# An antibody Fv against the Fengtaivirus VRR-NUC domain protein

The target is a VRR-NUC domain-containing protein from Fengtaivirus, a member of a nuclease-like family. The site considered here poses a mixed chemical problem. Basic side chains (Lys2, Lys57, Arg89, Arg94) lie among acidic ones (Asp87, Asp88), with greasy or aromatic surface in between (Leu10, Leu60, Val90, Leu95, Tyr4, Tyr82). Much of it is loop, where backbone polar groups can be exposed. A binder has to cover the greasy parts without leaving charges and backbone groups poorly matched.

The binder is an antibody Fv, made of a VH and a VL chain. Both the complexes and the verdicts on binding are computed, from predicted structures and how confident their interfaces look; nothing here was measured. Residues are numbered sequentially along each chain.

Target sequence: MKEYTDPNPLERDFQAWLIKYAKRRGWLAQKLVSQSANGWPDVLLLRAGRVILIEAKTPLGELSGNQRIRHREILAHGGEVYCFNHDDRVAVMRLLH

Starting design: VH: EVQLVESGGGLVQPGGSLRLSCAASGFTIYIRSLHWVRQAPGKGLEWVGWINLQIDFIDYADSVKGRFTISADTSKNTAYLQMNSLRAEDTAVYYCARLNYSAGYWGQGTLVTVSS VL: DIQMTQSPSSLSASVGDRVTITCRASQDVDYSLAWYQQKPGKAPKLLIYSSDYKASGVPSRFSGSGSGTDFTLTISSLQPEDFATYYCQQYYSLPYTFGQGTKVEIK

Structure prediction before any mutation:
């Protein structure tokens, strides 16, 4: 399978939008960059004791193998994790209200 | 390759019921919103409703609220549109779609005709 | 609900013409605006998203512009395969809503 060959700057813009929107709604928002652990979500959100991890892009609408493993681990420890991209603005706004 | 295939359309009398299916492949319906959109013959597009399984949320257009029910079976990677109390104005081709600004995937549509 | 109004409802044009279709939202939808092309008997096909980004495989003659409430789809040099109906759609808030459509016909 070819990698996505038409880079979509909106994936980068979506992550920026997500962080900005979350901050406006009172979330501590942190981009998780340069992580050594494969498959960890891109963004951490914290508000009033609620911690949400968000995978901010998935080029073909599926989690990678490593991402699936991490999502299962996070859920198994009672964590909250979602996979959103630039297509999910409405779902994000509803989740983070 | 992402595909959406609708089925279950047909002829039904007013007041009747019909269930449409949307079988998805190439992605997992749990991680993406699915929308139902309809188009009456010779008319424009009308959003019917959507389901987002990650946030466990379903919503409907006012024109169908209370009569139509959207559901999904993740084990079959399939969404459903249950249509009850059908009216003549529900006659349309029904599409399921990923209606998002980066990956607009639509099924071929399935025709529902509500007529005496 | 956010109402989307397209103009014109139909137009006639020749191959090679520049075609402009407008779409007005009743409320601010930021950049959350898509354009679709539909040919008879077919599902709609995404052309433009986020107001001015072309979908994969869409020819360079298609372009979009605008933000807020006023949006434009432009076909710079109309081709035989471009005779179709075009719809705008907002995805800023639910319910998602479509314009009434613009039919582009051969002159």
């Amino acid at each position: 399978m070819k990698e996505y060959t038409d880079p979509n700057p909106l994936e980068r813009d979506f992550q920026a939008w997500l962080i900005k929107y979350a901050k406006r709604r009172g979330w501590l928002a942190q981009k998780l960059v340069s992580q050594s652990a494969n498959g960890w979500p891109d963004v951490l959100l914290l508000r009033a004791g609620r911690v949400i991890l968000i995978e901010a892009k998935t080029p073909l609408g599926e989690l990678s193998g490593n991402q699936r493993i991490r999502h299962r681990e996070i859920l198994a420890h009672g964590g909250e994790v979602y996979c959103f991209n630039h297509d999910d603005r409405v779902a994000v706004m509803r989740l983070l209200h | 390759e992402v595909q959406l295939v609708e089925s279950g359309g047909g002829l039904v009398q007013p007041g009747g019921s019909l269930r449409l299916s949307c079988a998805a492949s190439g992605f997992t319906i749990y991680i993406r919103s699915l929308h139902w959109v309809r188009q009456a013959p010779g008319k424009g597009l009308e959003w019917v409703g959507w389901i987002n399984l990650q946030i466990d949320f379903i919503d409907y257009a006012d024109s169908v609220k209370g009569r139509f029910t959207i559901s999904a079976d993740t084990s079959k990677n399939t969404a459903y549109l249950q249509m009850n109390s059908l009216r003549a104005e529900d006659t349309a081709v029904y599409y399921c779609a990923r209606l998002n600004y980066s990956a607009g995937y639509w099924g071929q549509g399935t025709l529902v005709t509500v007529s005496s | 609900d956010i109402q989307m109004t397209q103009s014109p409802s139909s137009l006639s044009a020749s191959v090679g013409d520049r075609v402009t279709i407008t779409c007005r939202a009743s409320q601010d939808v930021d950049y959350s605006l898509a354009w679709y092309q539909q040919k008879p008997g077919k599902a709609p096909k995404l052309l433009i998203y986020s107001s001015d980004y072309k979908a994969s495989g869409v020819p360079s003659r298609f372009s979009g512009s605008g933000s807020g409430t006023d949006f434009t789809l432009t076909i710079s040099s109309l081709q035989p395969e471009d005779f179709a109906t075009y719809y705008c759609q907002q995805y800023y808030s639910l319910p998602y809503t479509f314009g009434q459509g613009t039919k582009v016909e051969i002159k």

## VL L94W

This variant swapped Leu94, in CDR-L3 of the light chain, for tryptophan, and it was a poorer predicted binder than the starting design. Neither version settled into a confident predicted pose, so no contact can be blamed. The baseline kept Leu94.

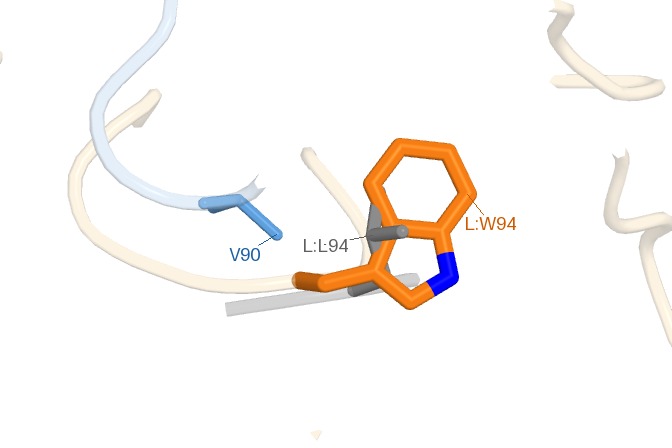
VL L94W beside Val90 of the target, with the old side chain in gray, the new one in orange and the target's residues in blue. In every panel, a dashed line is a polar contact in that particular model; the description keeps to bonds found in a majority of the models.

## VH R32N

Swapping Arg32 in CDR-H1 for asparagine was computed to be highly favorable, and the variant became the new baseline. The starting design had offered no confident pose to compare. With Asn32 in place, the side chain hydrogen-bonded to the backbone of the target's Gly61. A short, neutral amide probably suits this loop backbone better than a long, charged side chain.

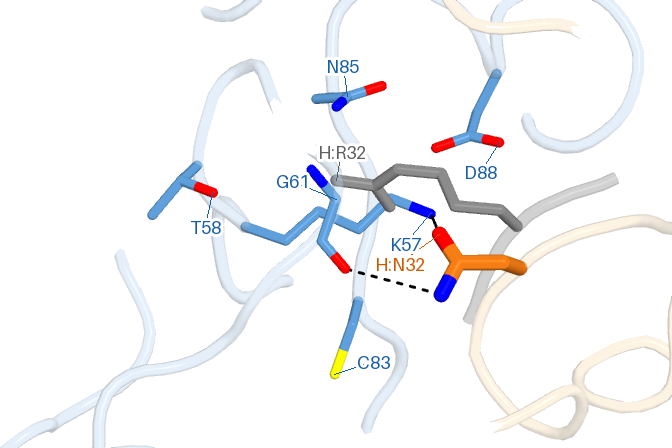
VH R32N near the target's Lys57, Thr58, Gly61, Cys83, Asn85 and Asp88.

## VH Y30R

The next variant replaced Tyr30, also in CDR-H1, with arginine. It was a poorer predicted binder, and Tyr30 stayed. Neither side chain held a steady contact with the target, although the predicted pose shifted. The contacts therefore leave the result unexplained.

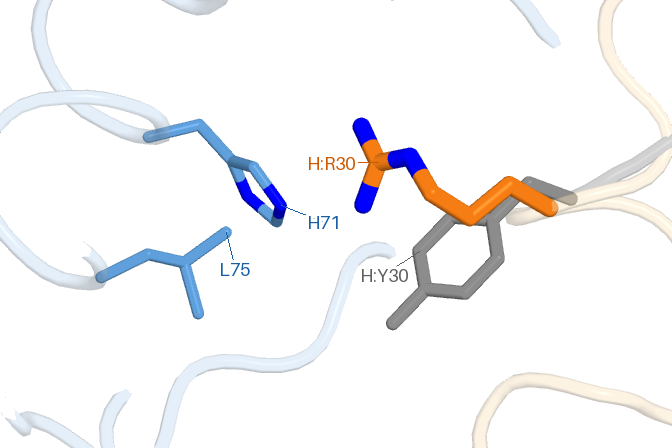
VH Y30R, shown with His71 and Leu75 of the target.

## VH N32A

Here Asn32 of CDR-H1 was cut back to alanine, a swap computed to be strongly unfavorable, so the baseline retained asparagine. Alanine lost the hydrogen bond to the Gly61 backbone and made no steady contact of its own. Elsewhere, VL Ser32 gained a hydrogen bond to the target's Arg89, which evidently did not compensate. The likely reason is simple: alanine has no polar side-chain group to offer the loop.

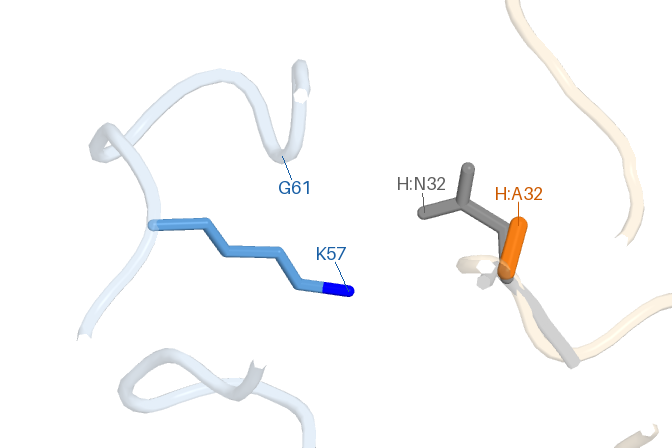
VH N32A at the target's Lys57 and Gly61.

## VL Y49L

Tyr49 is a light-chain framework residue, and replacing it with leucine gave a poorer predicted binder; the tyrosine was kept. In the baseline, its side chain packed against Tyr4 and Leu10 of the target. Leucine instead made only marginal contact with His86 and Asp87. Losing the broad aromatic surface is a plausible cause.

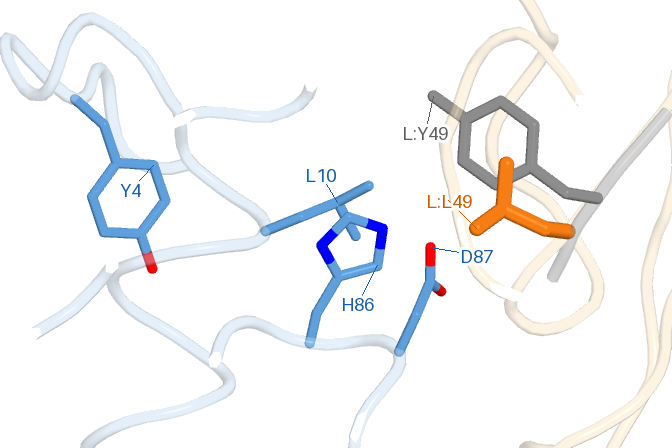
VL Y49L among the target's Tyr4, Leu10, His86 and Asp87.

## VL S32Y

Exchanging Ser32 in CDR-L1 for tyrosine was computed to be favorable, and the swap was carried forward. The serine had made only slight contact with Arg89 of the target, whereas the tyrosine packed against both His86 and Arg89. A large aromatic ring probably covers the arginine far better than a small hydroxyl-bearing side chain can.

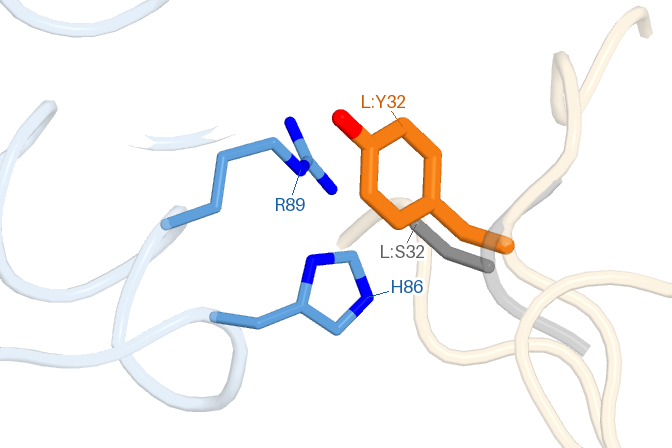
VL S32Y against His86 and Arg89 of the target.

## VH N52H

With Asn52 of CDR-H2 changed to histidine, the variant was a better predicted binder than the baseline and took its place. Asn52 had made only light contact with the target's Asp88 and Ala91. His52 hydrogen-bonded to Asp88 and packed on Ala91. Its ring can plausibly serve both neighbors, being polar enough for the acid and flat enough for the alanine.

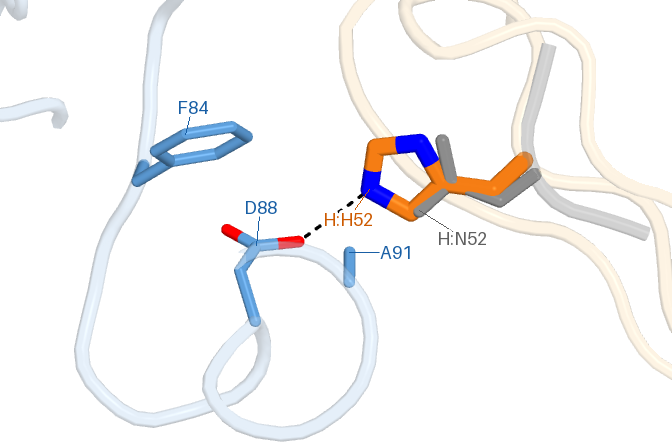
VH N52H near Phe84, Asp88 and Ala91 of the target.

## VH S102F

Replacing Ser102 in CDR-H3 with phenylalanine left predicted binding essentially unchanged, so the serine remained. Ser102 had touched Pro59 of the target only lightly; Phe102 packed on Pro59 and Leu60. At the same time, VL Ser50 lost its packing on Leu10. That loss may have offset the added greasy contact.

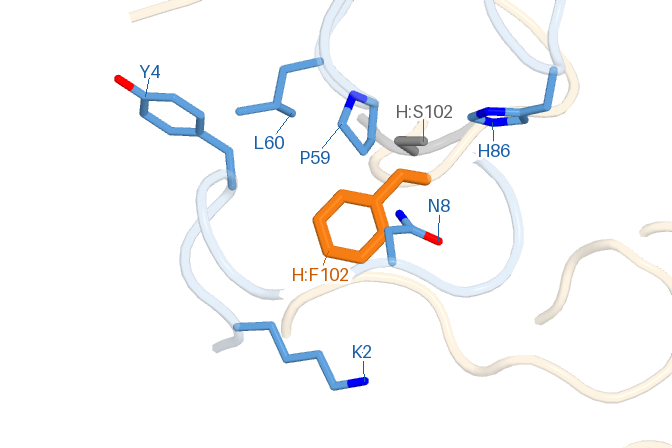
VH S102F with the target's Lys2, Tyr4, Asn8, Pro59, Leu60 and His86.

## VL Y32Q

This variant returned to CDR-L1 and swapped Tyr32 for glutamine, which was computed to be strongly unfavorable. The baseline kept its tyrosine. Packing against Arg89 gave way to marginal contact with His86 and Arg89, and new packing by VH Tyr101 on the target's Asn85 did not make up for it. Glutamine has length and polarity but no aromatic face, which is probably what the arginine misses.

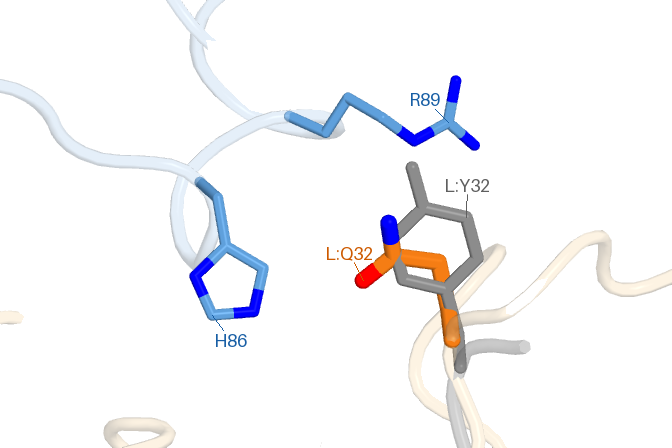
VL Y32Q at the target's His86 and Arg89.

## VL Y32N

Asparagine at the same position, in place of Tyr32, also made a far poorer predicted binder and was not adopted. Only slight contact with Arg89 remained. The heavy chain changed too: VH Asn32 lost its packing on Gly61 and its hydrogen bond to that residue's backbone, while VH Arg98 moved its hydrogen bond from the backbone of Leu60 to that of Pro59. New contacts from VH Thr28 to Glu62 and from VH Asn100 to Asp87 did not rescue the prediction. Asparagine is probably too small and polar to replace the ring.

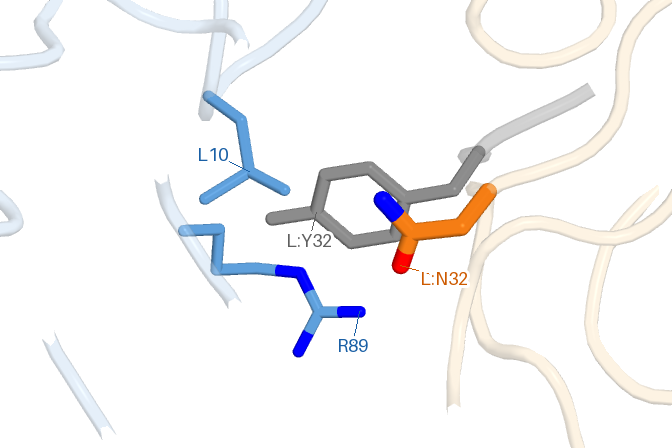
VL Y32N beside Leu10 and Arg89 of the target.

## VH Q54Y

Gln54, in CDR-H2, was exchanged for tyrosine, and the variant was a far poorer predicted binder; glutamine stayed. Its own contacts do not show why. Both side chains packed on the target's Tyr82 and Cys83 and hydrogen-bonded to the Cys83 backbone. The losses lay elsewhere: VH Asn32 no longer packed on Gly61, VH His52 lost its hydrogen bond to Asp88, and VL Tyr49 came away from Leu10. VH Asn100 gained packing on Asp87. Perhaps the bulkier tyrosine disturbed the wider fit.

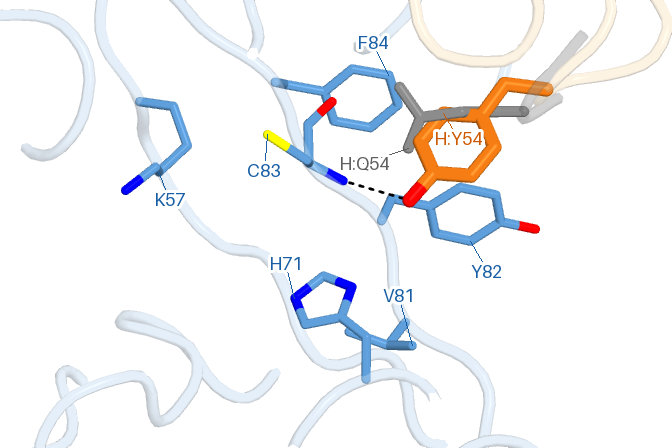
VH Q54Y around Lys57, His71, Val81, Tyr82, Cys83 and Phe84 of the target.

## VH S102L

A second swap at Ser102 of CDR-H3, this time to leucine, was computed to be neutral, and the baseline did not change. Leucine packed on the target's Pro59, where serine had made only light contact. The extra greasy contact seems to have carried little weight here.

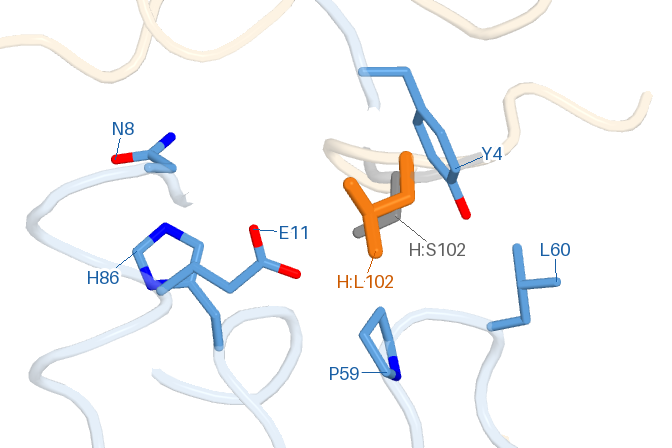
VH S102L facing the target's Tyr4, Asn8, Glu11, Pro59, Leu60 and His86.

## VH F57A

Trimming Phe57 in CDR-H2 to alanine made almost no difference to predicted binding, and phenylalanine was retained. Both residues packed on Arg94 of the target. In the variant, VH Asp59 also formed a salt bridge with Arg94, and this pairing of opposite charges may have paid for the lost ring.

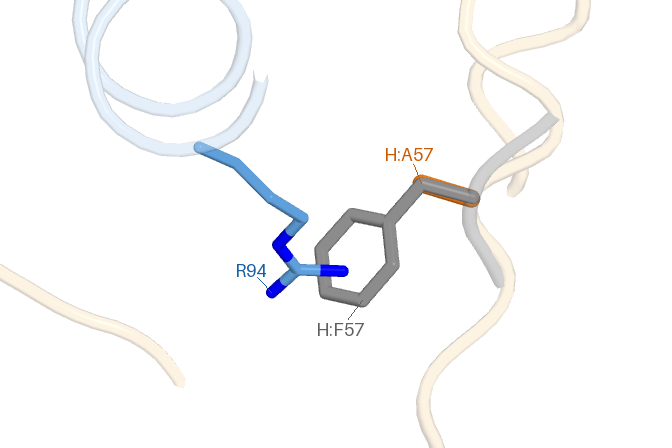
VH F57A next to Arg94 of the target.

## VL D52F

Asp52 in CDR-L2 became phenylalanine in a variant that ranked level with the baseline, which kept the aspartate. The acid had made slight contact with the target's Met1 and Lys2. The new ring packed on Tyr4 instead, and VL Tyr53 packed there as well. Gaining aromatic contact while giving up an acid near a lysine may roughly cancel out.

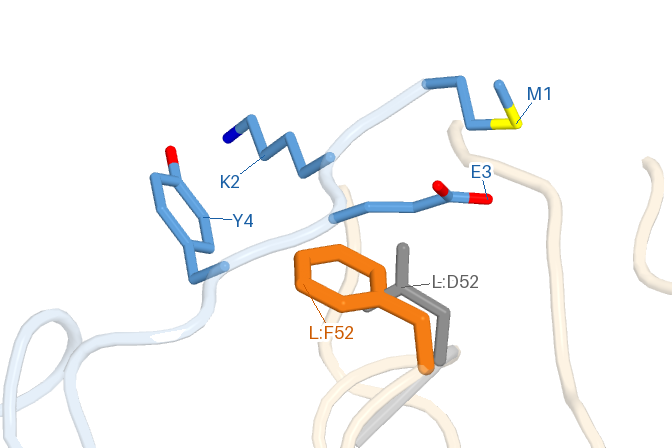
VL D52F near Met1, Lys2, Glu3 and Tyr4 of the target.

## VL Y49F

Changing framework Tyr49 to phenylalanine was also computed to be neutral, so tyrosine remained. Tyr49 packed on the target's Leu10; Phe49 packed on Tyr4, Leu10 and His86, and VL Ile48 gained packing on Met1. The two side chains differ only by a hydroxyl, which suggests that the ring matters more here than the polar group.

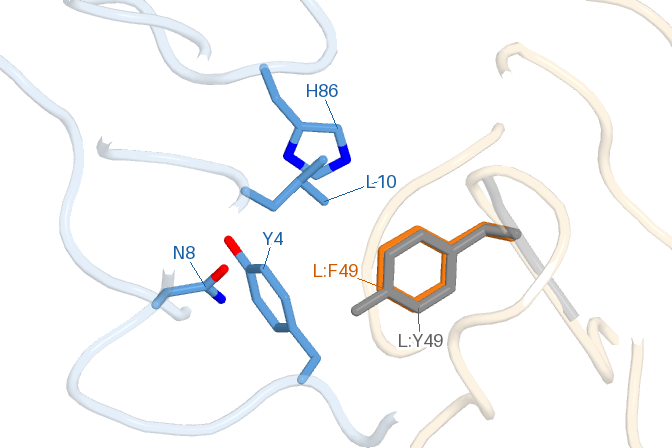
VL Y49F with the target's Tyr4, Asn8, Leu10 and His86.

## VL Y32V

Valine in place of Tyr32 in CDR-L1 gave a poorer predicted binder, and the baseline held on to tyrosine. Both side chains packed on Arg89 of the target, so the type of contact alone does not separate them. Valine is smaller and not aromatic, and probably covers less of the arginine.

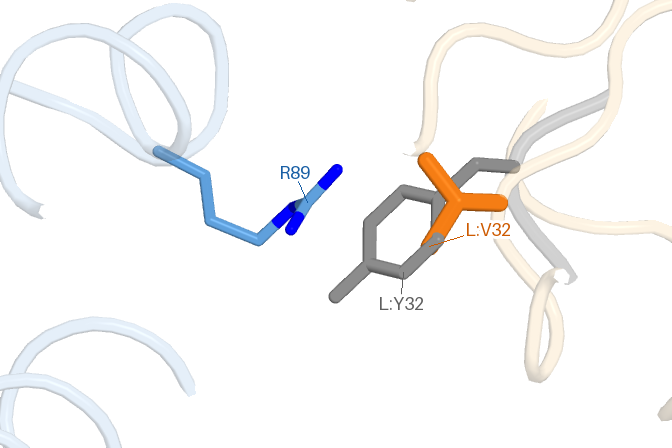
VL Y32V at Arg89 of the target.

## VL K54Q

Lys54 of CDR-L2 was swapped for glutamine with no real change in predicted binding, and the lysine stayed. Lys54 had packed on the target's Met1, while Gln54 made no steady contact. That packing was probably worth little.

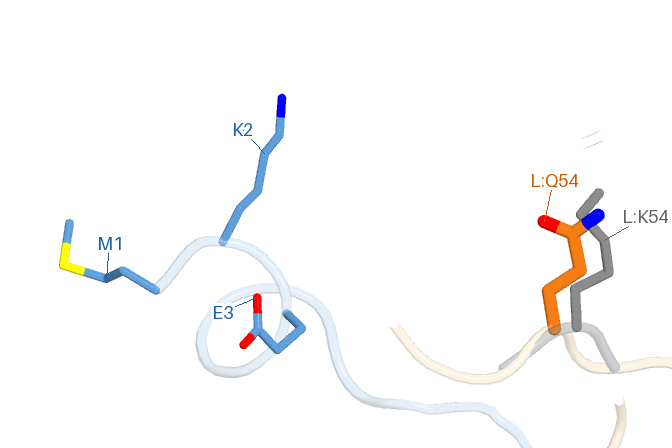
VL K54Q near the target's Met1, Lys2 and Glu3.

## The final design

The best design overall carried three swaps from the start: VH R32N, VH N52H and VL S32Y. It was a far better predicted binder than the starting design, with a confident predicted interface.

Final design: VH: EVQLVESGGGLVQPGGSLRLSCAASGFTIYINSLHWVRQAPGKGLEWVGWIHLQIDFIDYADSVKGRFTISADTSKNTAYLQMNSLRAEDTAVYYCARLNYSAGYWGQGTLVTVSS VL: DIQMTQSPSSLSASVGDRVTITCRASQDVDYYLAWYQQKPGKAPKLLIYSSDYKASGVPSRFSGSGSGTDFTLTISSLQPEDFATYYCQQYYSLPYTFGQGTKVEIK

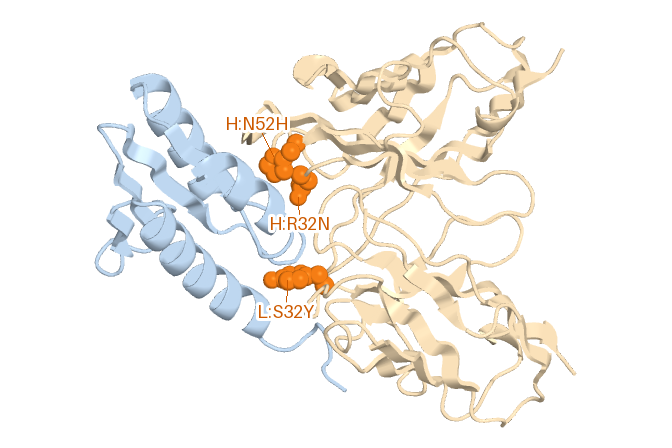
The whole final complex, with the target in pale blue, the binder in pale orange, and the side chains that differ from the start as orange spheres.

## What this target wants from a binder

The predictions favored a small, neutral, polar side chain at VH 32, facing the Gly61 loop. Asparagine was preferred there to both arginine and alanine, and in the final model it also hydrogen-bonded to Lys57.

At VL 32, over Arg89, they favored a full aromatic ring. Tyrosine outranked serine, valine, asparagine and glutamine, with the two amides faring especially badly. VL 49, beside Leu10, also appeared to want a ring: tyrosine and phenylalanine were equivalent, and leucine was worse.

In CDR-H2, histidine at VH 52 suited Asp88 and Ala91 better than asparagine, the only alternative tried. Glutamine at VH 54 was best left alone, since tyrosine was much worse despite keeping the same direct contacts.

VH 102, VH 57, VL 52 and VL 54 tolerated the swaps tried, so added bulk or greasy contact there was not a dependable gain. Arginine at VH 30 and tryptophan at VL 94 are best avoided, though the contacts explain neither result, and the tryptophan was judged only in the starting design, without a confident pose.

Other modelled contacts were never tested by a swap. VH Ile55 packed on Tyr82, Ala91, Arg94 and Leu95, and VL Tyr91 and Tyr92 hydrogen-bonded through their backbones to Arg89. Keeping them is a reasonable precaution rather than a demonstrated need.